Interviewer: What is the target, and where is its site?

Designer: It is eL31, a protein of the large ribosomal subunit from Thermoprotei. The site spans helices, strands and adjoining loops. All structures and binding outcomes here are computed, not measured.

Interviewer: The target sequence is: MPKEKKEMVYVIPLKRVYWGRRTNRAARAVKLVRQFVARHFGVEPEKVWISNEVNEYIWQFSIEKPPRRVKVYVVKDEEAGLVRVYLARKQD

The starting binder, an antibody Fv, is: VH: EVQLVQSGAEVKKPGASVKVSCKASGYIFLMYHIHWVRQAPGQGLEWIGGILPVFNQIIYRRKFQGRVTMTADTSTSTVYMELSSLRSEDTAVYYCAREKSGRFDYWGQGTLVTVSS VL: DVQVTQSPSSLSASVGDRVTITCRSSQSIDPDFNISSLSWYLHKPGKAPQLLIYEASNRASGVPDRFSGSGSGTDFTLTISSLQPEDFATYYCMQEYLAIGTFGQGTKVEIK

Predicted starting complex, target first:
Amino acid sequence: MPKEKKEMVYVIPLKRVYWGRRTNRAARAVKLVRQFVARHFGVEPEKVWISNEVNEYIWQFSIEKPPRRVKVYVVKDEEAGLVRVYLARKQD
Amino acid sequence: EVQLVQSGAEVKKPGASVKVSCKASGYIFLMYHIHWVRQAPGQGLEWIGGILPVFNQIIYRRKFQGRVTMTADTSTSTVYMELSSLRSEDTAVYYCAREKSGRFDYWGQGTLVTVSS
Amino acid sequence: DVQVTQSPSSLSASVGDRVTITCRSSQSIDPDFNISSLSWYLHKPGKAPQLLIYEASNRASGVPDRFSGSGSGTDFTLTISSLQPEDFATYYCMQEYLAIGTFGQGTKVEIK
Repeated sequence: MPKEKKEMVYVIPLKRVYWGRRTNRAARAVKLVRQFVARHFGVEPEKVWISNEVNEYIWQFSIEKPPRRVKVYVVKDEEAGLVRVYLARKQD
Repeated sequence: EVQLVQSGAEVKKPGASVKVSCKASGYIFLMYHIHWVRQAPGQGLEWIGGILPVFNQIIYRRKFQGRVTMTADTSTSTVYMELSSLRSEDTAVYYCAREKSGRFDYWGQGTLVTVSS
Repeated sequence: DVQVTQSPSSLSASVGDRVTITCRSSQSIDPDFNISSLSWYLHKPGKAPQLLIYEASNRASGVPDRFSGSGSGTDFTLTISSLQPEDFATYYCMQEYLAIGTFGQGTKVEIK
């Protein structure tokens, strides 16, 4: 049987949110993280759970100035049926 | 200034539902989870669940799954917690709290919910 | 489910005493990723809980320096270096692990 993806580390580029409206860039950046993980784990976006630390990192400076990338740890929570996204302790 | 202001005390009968509100101000509402914590008389603090308003991301303690519903209204910066099928042991003060990086740094004033026959 | 156990359940102490409260969790804190954290709270009757310590050892804004936290892995300690009359309260540790919060049962500190 093919091996199922259970956990991964990603550096997710977020710079394309700067191509759209300024007033909701941080919210779009969080959504981009959710969509990125959903695609790479082959799940619906509604199954992707974003930790508070990831959201805070993206919003930390302003609604209009999310970071250009975020490093995350992603783990499949089979009991809950979710894919959970956590902030890596060291960014860069 | 960060404030969390909760709705007033409720008296309910067993089997009913209660819906408590928590209005947030003084910070970016979409940035942080709001959690609910209760304390029954003579008992310790008990975490119920949390919601991240940016897309209504929810997590509940397993004990409450099926009885609790949390929603957020971004237009009013308000979170709601509804607890159904109330029992006498649900009598408690219910708090909302803002989570920042794994800690509850601001709390609402509390809402007493009394369930009595 | 994560289990969080505090010790003692209650204690009596005099003003000026050093007080130590312990918290043991069934789930270790992960140092490399933000999947778990431990915090300490003070709760007085009729008031909302108050954050004292976050991430095991960091004092929250406005908290006096007589409060300190330490520990790692599964064992954590809250220390009050010189107990003051206003420190009469119940103290709780809380672990957040995989987004689930778990409070310890609380430690009631009575001042004599």

Designer: H: and L: mark heavy and light chain residues, numbered sequentially along each chain; target residues have no prefix. Each candidate is compared with the baseline, the best design so far.

Interviewer: L:Ala99, in CDR-L3, rests against Trp49. Does L:Ala99Ser strengthen or weaken the predicted complex?

Designer: It does neither, so the baseline stays. Serine keeps the Trp49 contact, probably because it is hardly larger than alanine.

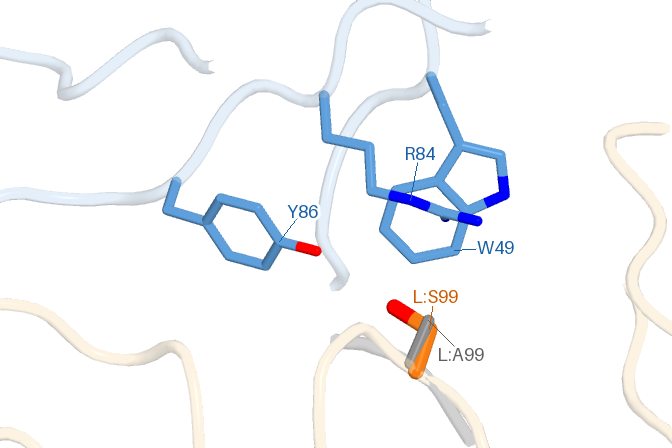
L:Ala99Ser with Trp49, Arg84 and Tyr86, showing the old side chain in gray, the new in orange and target residues in blue. Here and below, any dashes link polar atoms that lie close in one sampled model; a bond that most other predictions lack is treated as absent in the text.

Interviewer: In CDR-L1, L:Asn34 touches Glu53 and hydrogen-bonds to Leu87, backbone to backbone. Would L:Asn34Ser be expected to bind less well than the baseline?

Designer: No, about as well, and it is set aside. Serine keeps those contacts, touches Leu87 and adds a side-chain hydrogen bond to its backbone, without evident benefit.

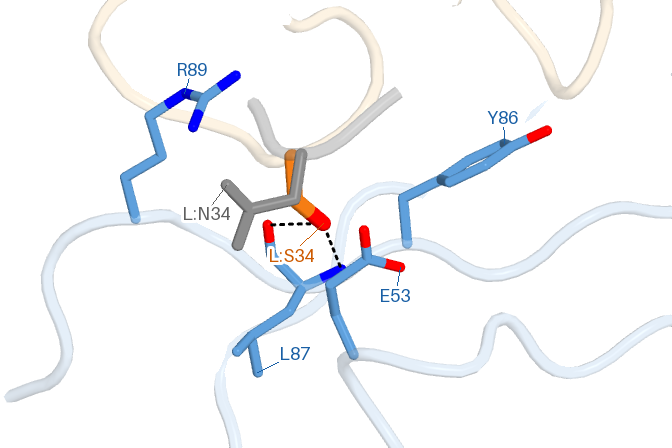
L:Asn34Ser with Glu53, Tyr86, Leu87 and Arg89.

Interviewer: The backbone of H:Gly102, in CDR-H3, hydrogen-bonds to Glu53. With H:Gly102Tyr, would predicted binding suffer?

Designer: No, it would hold steady, and glycine stays. Tyrosine keeps the bond and leans on Glu53, while L:Asn34 loses its contact there, perhaps an even trade.

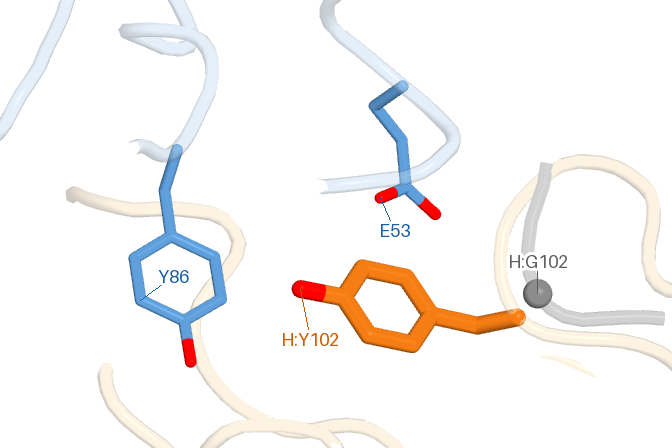
H:Gly102Tyr with Glu53 and Tyr86.

Interviewer: H:Gln57, in CDR-H2, lies against Trp49 and Ile50 and hydrogen-bonds to the Ile50 backbone. Gain, loss or no change from H:Gln57Val?

Designer: A predicted loss, so glutamine stays. The complex cannot be modelled reliably, leaving the new contacts unknown. Valine's short, nonpolar side chain cannot make that hydrogen bond, which may be the cost.

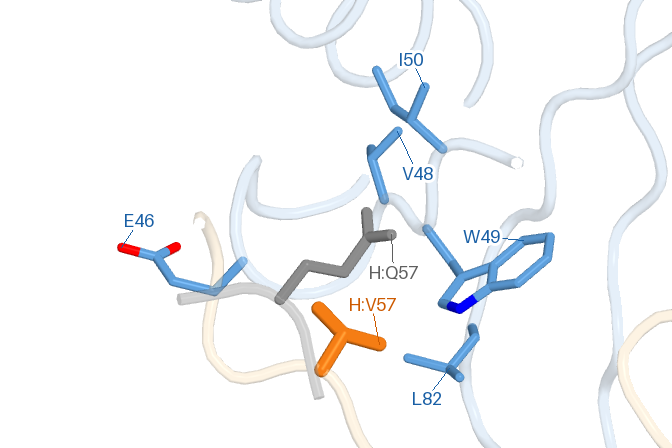
H:Gln57Val with Glu46, Val48, Trp49 and Ile50.

Interviewer: H:Ile28, in CDR-H1, sits against Trp59. How does binding shift, if at all, with H:Ile28Met?

Designer: It isn't predicted to shift, so isoleucine remains. Methionine also meets Trp59, suggesting that either hydrophobic side chain can cover the ring.

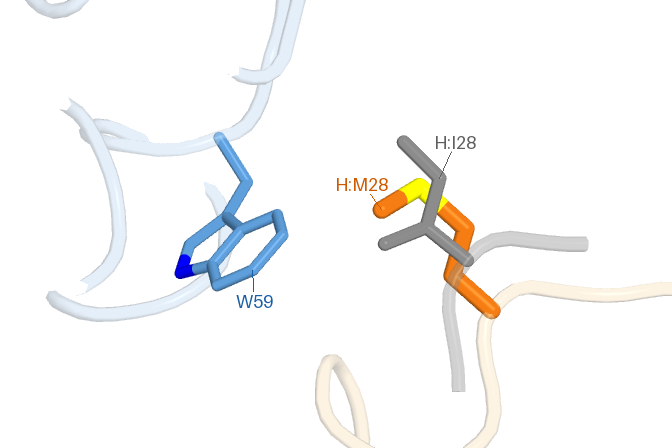
H:Ile28Met with Trp59.

Interviewer: L:Leu98, in CDR-L3, contacts Tyr86. Does L:Leu98Arg strengthen or weaken the modelled complex?

Designer: Neither, and leucine stays. Arginine still lies against Tyr86, its hydrocarbon stem plausibly standing in for leucine.

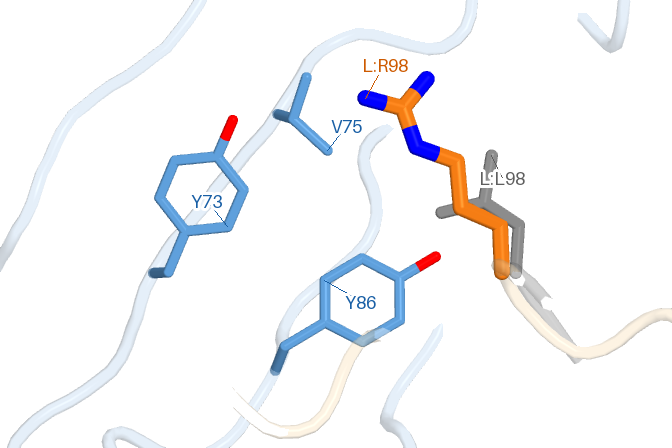
L:Leu98Arg with Tyr73, Val75 and Tyr86.

Interviewer: One candidate combines H:Glu99His, L:Asp32Gln and L:Leu98Val. H:Glu99, in CDR-H3, touches Asn52, bonds to it through its backbone and sits near the similarly charged Glu53. L:Asp32, in CDR-L1, pairs backbones with Arg89, and L:Leu98 contacts Tyr86. Would this bind less well?

Designer: No, it is predicted to bind about as well, so none is adopted. Histidine removes the like-charge pairing but loses the packing against Asn52. The backbone bonds persist, and valine keeps the Tyr86 contact while bonding to it through its own backbone. The effects may be small or may cancel.

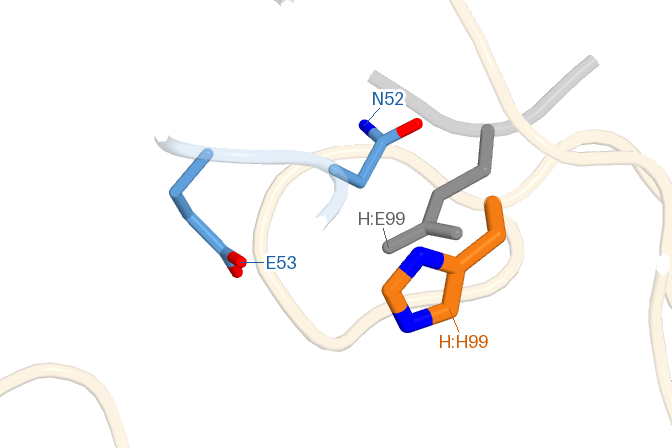
H:Glu99His with Asn52 and Glu53.

Interviewer: H:Val54, in CDR-H2, touches Ala27 on a target helix. If H:Val54Leu were made, would binding suffer?

Designer: No, predicted binding would actually improve, and this becomes the baseline. Leucine contacts Val30 instead. Its extra length probably reaches that hydrophobic part of the helix better.

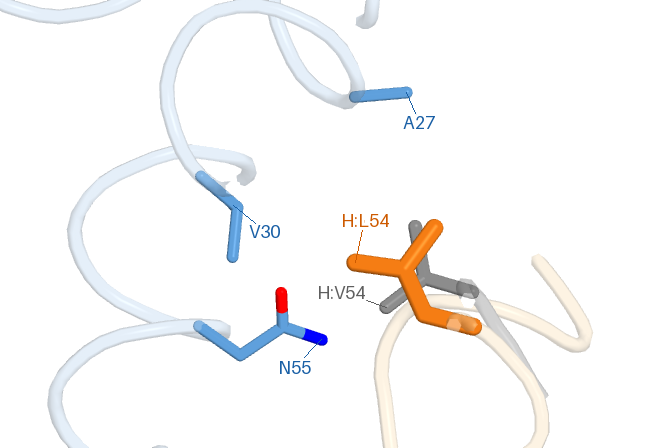
H:Val54Leu with Ala27, Val30 and Asn55.

Interviewer: On this baseline, L:Ala99 still rests against Trp49. Gain, loss or no change from L:Ala99Ser?

Designer: No predicted change, so alanine stays. Serine keeps Trp49 and hydrogen-bonds to Tyr86, while the H:Ile58 backbone gains a bond to Trp49. Such bonds may only repay the cost of stripping water from polar groups.

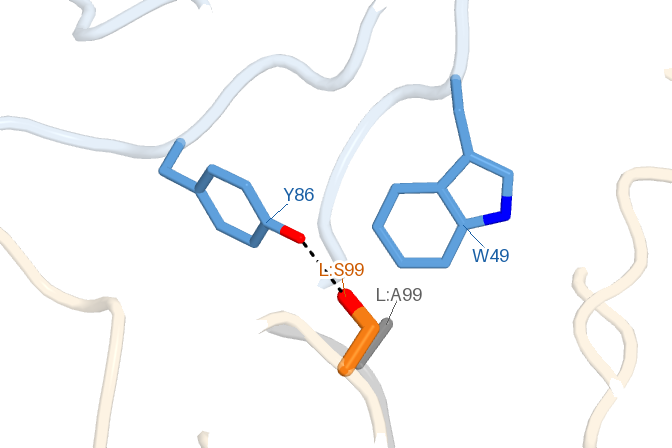
L:Ala99Ser with Trp49 and Tyr86.

Interviewer: Back to H:Gln57, which touches Trp49 and Ile50 and bonds to the latter's backbone. Can you tell me how binding shifts, if at all, with H:Gln57Tyr?

Designer: It shifts sharply downward in the prediction, and the mutation is dropped. No dependable arrangement of the complex emerges. Since valine also loses ground, the position seems to need glutamine's slender shape and amide.

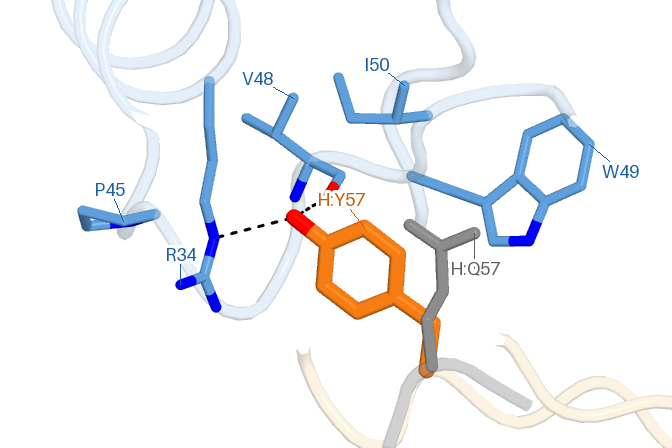
H:Gln57Tyr with Arg34, Val48, Trp49 and Ile50.

Interviewer: L:Ala99Ile replaces the alanine against Trp49. Does it strengthen or weaken the predicted complex?

Designer: It weakens it greatly, so the baseline stands. The new contacts are uncertain, but with alanine and serine both tolerated, branched isoleucine is probably too bulky.

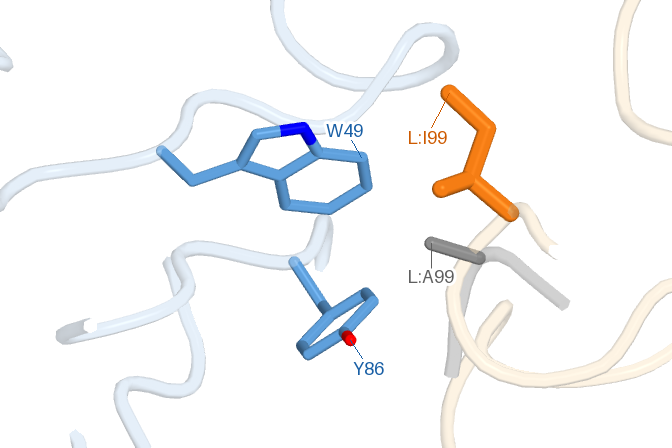
L:Ala99Ile with Trp49 and Tyr86.

Interviewer: H:Ile59, in CDR-H2, only grazes Trp49 and Arg84. Would H:Ile59Met bind less well?

Designer: No, about as well by prediction, and isoleucine stays. Methionine brushes Ala80, Leu82 and Arg84. L:Leu98 gains contacts with Arg84, while L:Asp30 and L:Phe33 lose backbone bonds to Arg89, possibly balancing out.

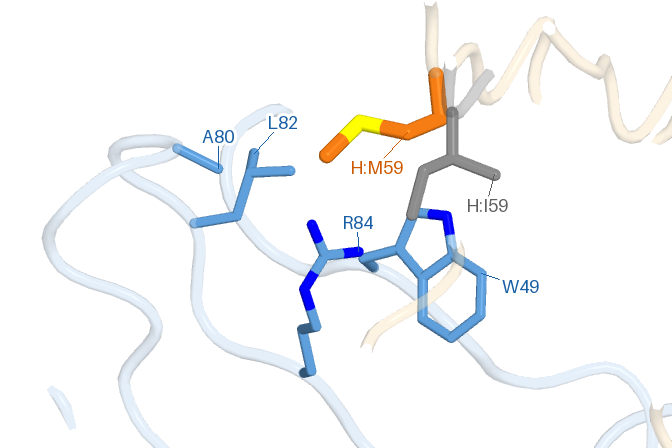
H:Ile59Met with Trp49, Ala80, Leu82 and Arg84.

Interviewer: Take H:Met31Leu, L:Glu96Ser and L:Ala99Ile together. H:Met31, in CDR-H1, touches Glu56 and Trp59, and its backbone bonds to Asn55. In CDR-L3, L:Glu96 sits near the like charge of Glu53, and L:Ala99 meets Trp49. Would binding suffer?

Designer: Yes, predicted binding would suffer badly, so none is kept. The binder cannot be placed with confidence. L:Ala99Ile does similar damage alone, making it the likely cause and obscuring any effect of the others.

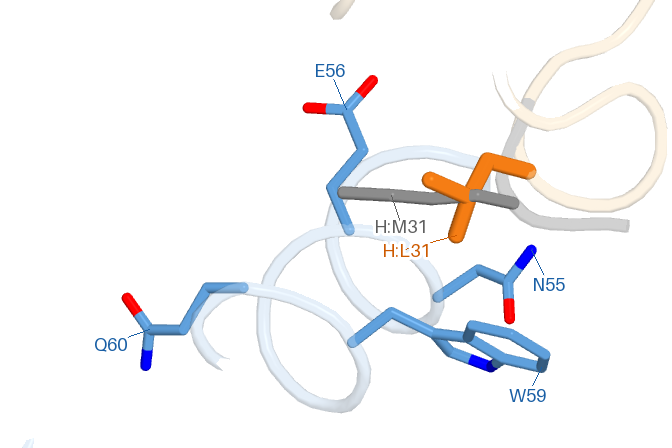
H:Met31Leu with Asn55, Glu56, Trp59 and Gln60.

Interviewer: Now take H:Met31Lys, L:Asn34Ser and L:Ala99Ser. The methionine and alanine have those same contacts, while L:Asn34 touches Glu53 and Arg89 and hydrogen-bonds to Arg89 and the Leu87 backbone. Gain, loss or no change?

Designer: A predicted gain, and all three enter the baseline. Lysine keeps methionine's contacts. L:Ser34 gives up Arg89 but adds a side-chain bond to the Leu87 backbone, and L:Ser99 adds one to Tyr86. Trp49 gains packing from H:His33 and H:Ile59 and a bond from the H:Ile58 backbone. Lysine's positive charge may suit Glu56, and each serine alone makes little difference. But lysine never appears alone, so the credit belongs to the combination.

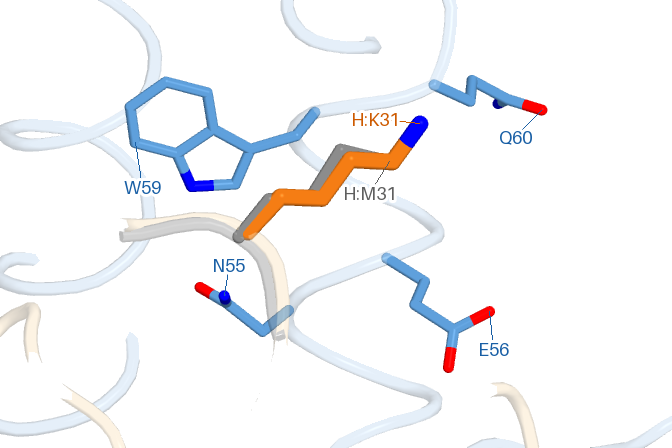
H:Met31Lys with Asn55, Glu56, Trp59 and Gln60.

Interviewer: L:Ser99 now touches Trp49 and bonds to Tyr86. How does binding shift, if at all, with L:Ser99Phe?

Designer: Computed binding shifts far downward, so serine stays. Phenylalanine still meets Trp49, but the Tyr86 bond goes, as does the bond from H:Ile58 to Trp49. Alanine manages without a hydroxyl, so bulk is the likelier problem, as with isoleucine.

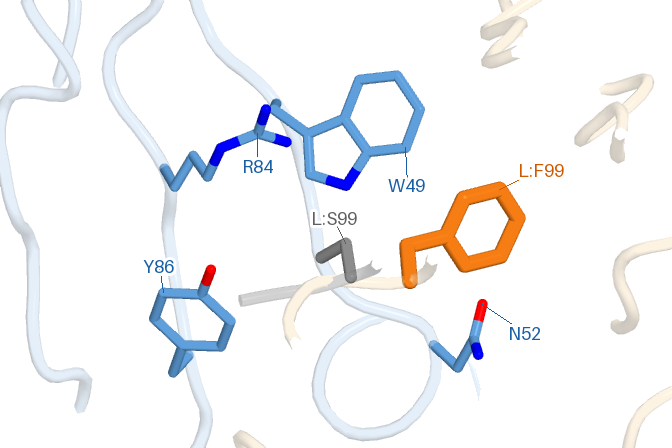
L:Ser99Phe with Trp49, Asn52, Arg84 and Tyr86.

Interviewer: H:Ile58, in CDR-H2, bonds to Trp49 through its backbone. Does H:Ile58Ala strengthen or weaken the predicted complex?

Designer: It strengthens it, and joins the baseline. Alanine only skims Trp49, but its neighbours rearrange. H:His33 trades its side-chain bond to Asn52 for one to the Ile50 backbone and touches Ser51. H:Leu52 moves from Asn55 to Trp49, and H:Lys31 loses its packing against Glu56. A smaller side chain may let the loop settle differently, though alanine's own contacts don't explain the gain.

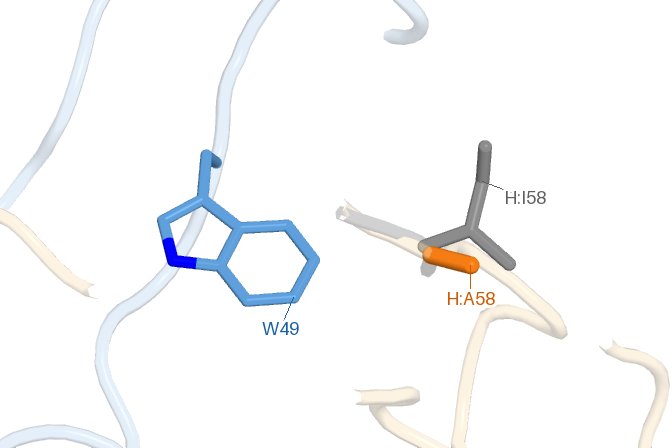
H:Ile58Ala with Trp49.

Interviewer: Which design is best overall?

Designer: The one carrying H:Met31Lys, H:Val54Leu, H:Ile58Ala, L:Asn34Ser and L:Ala99Ser. It is predicted to bind far better than the start, with a confidently modelled interface.

Its sequence is: VH: EVQLVQSGAEVKKPGASVKVSCKASGYIFLKYHIHWVRQAPGQGLEWIGGILPLFNQAIYRRKFQGRVTMTADTSTSTVYMELSSLRSEDTAVYYCAREKSGRFDYWGQGTLVTVSS VL: DVQVTQSPSSLSASVGDRVTITCRSSQSIDPDFSISSLSWYLHKPGKAPQLLIYEASNRASGVPDRFSGSGSGTDFTLTISSLQPEDFATYYCMQEYLSIGTFGQGTKVEIK

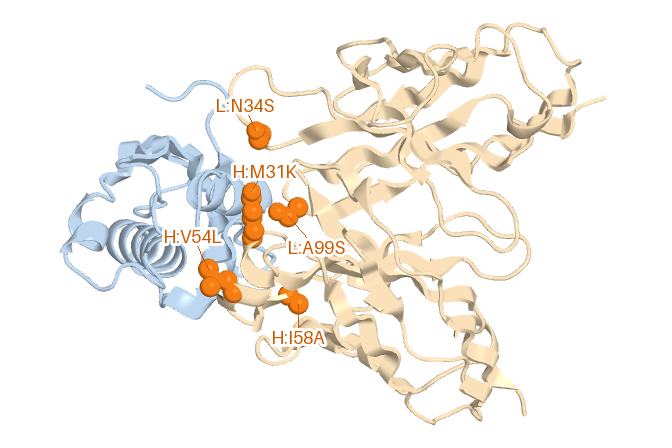
The final complex, with the target in pale blue, the binder in pale orange and side chains that differ from the start as orange spheres.

Interviewer: So what does this target want from a binder?

Designer: The predictions favor covering its aromatic residues: Trp49 with H:His33, H:Leu52 and H:Ile59, Trp59 with H:Ile28, H:Leu30 and H:Lys31, and the Tyr73 and Tyr86 patch with L:Phe33, L:Ile35 and L:Leu98. Backbone hydrogen bonds tie the heavy chain to the helix from Asn52 to Glu56, and CDR-L1 to Leu87 and Arg89, while H:Arg62 forms a salt bridge with Glu79.

They also favor the hydrophobic reach of H:Leu54 toward Val30, the amide of H:Gln57 bonding to target backbone, now at Glu46 and Val48, and small side chains at H:Ala58 and L:Ser99. H:Lys31 is supported only in company with the two serines. H:Ile28, H:Ile59 and L:Leu98 tolerate the replacements tried. What the predictions disfavor is exchanging H:Gln57 for a branched or aromatic residue, or putting bulk in place of L:Ser99, beside Trp49 and Tyr86.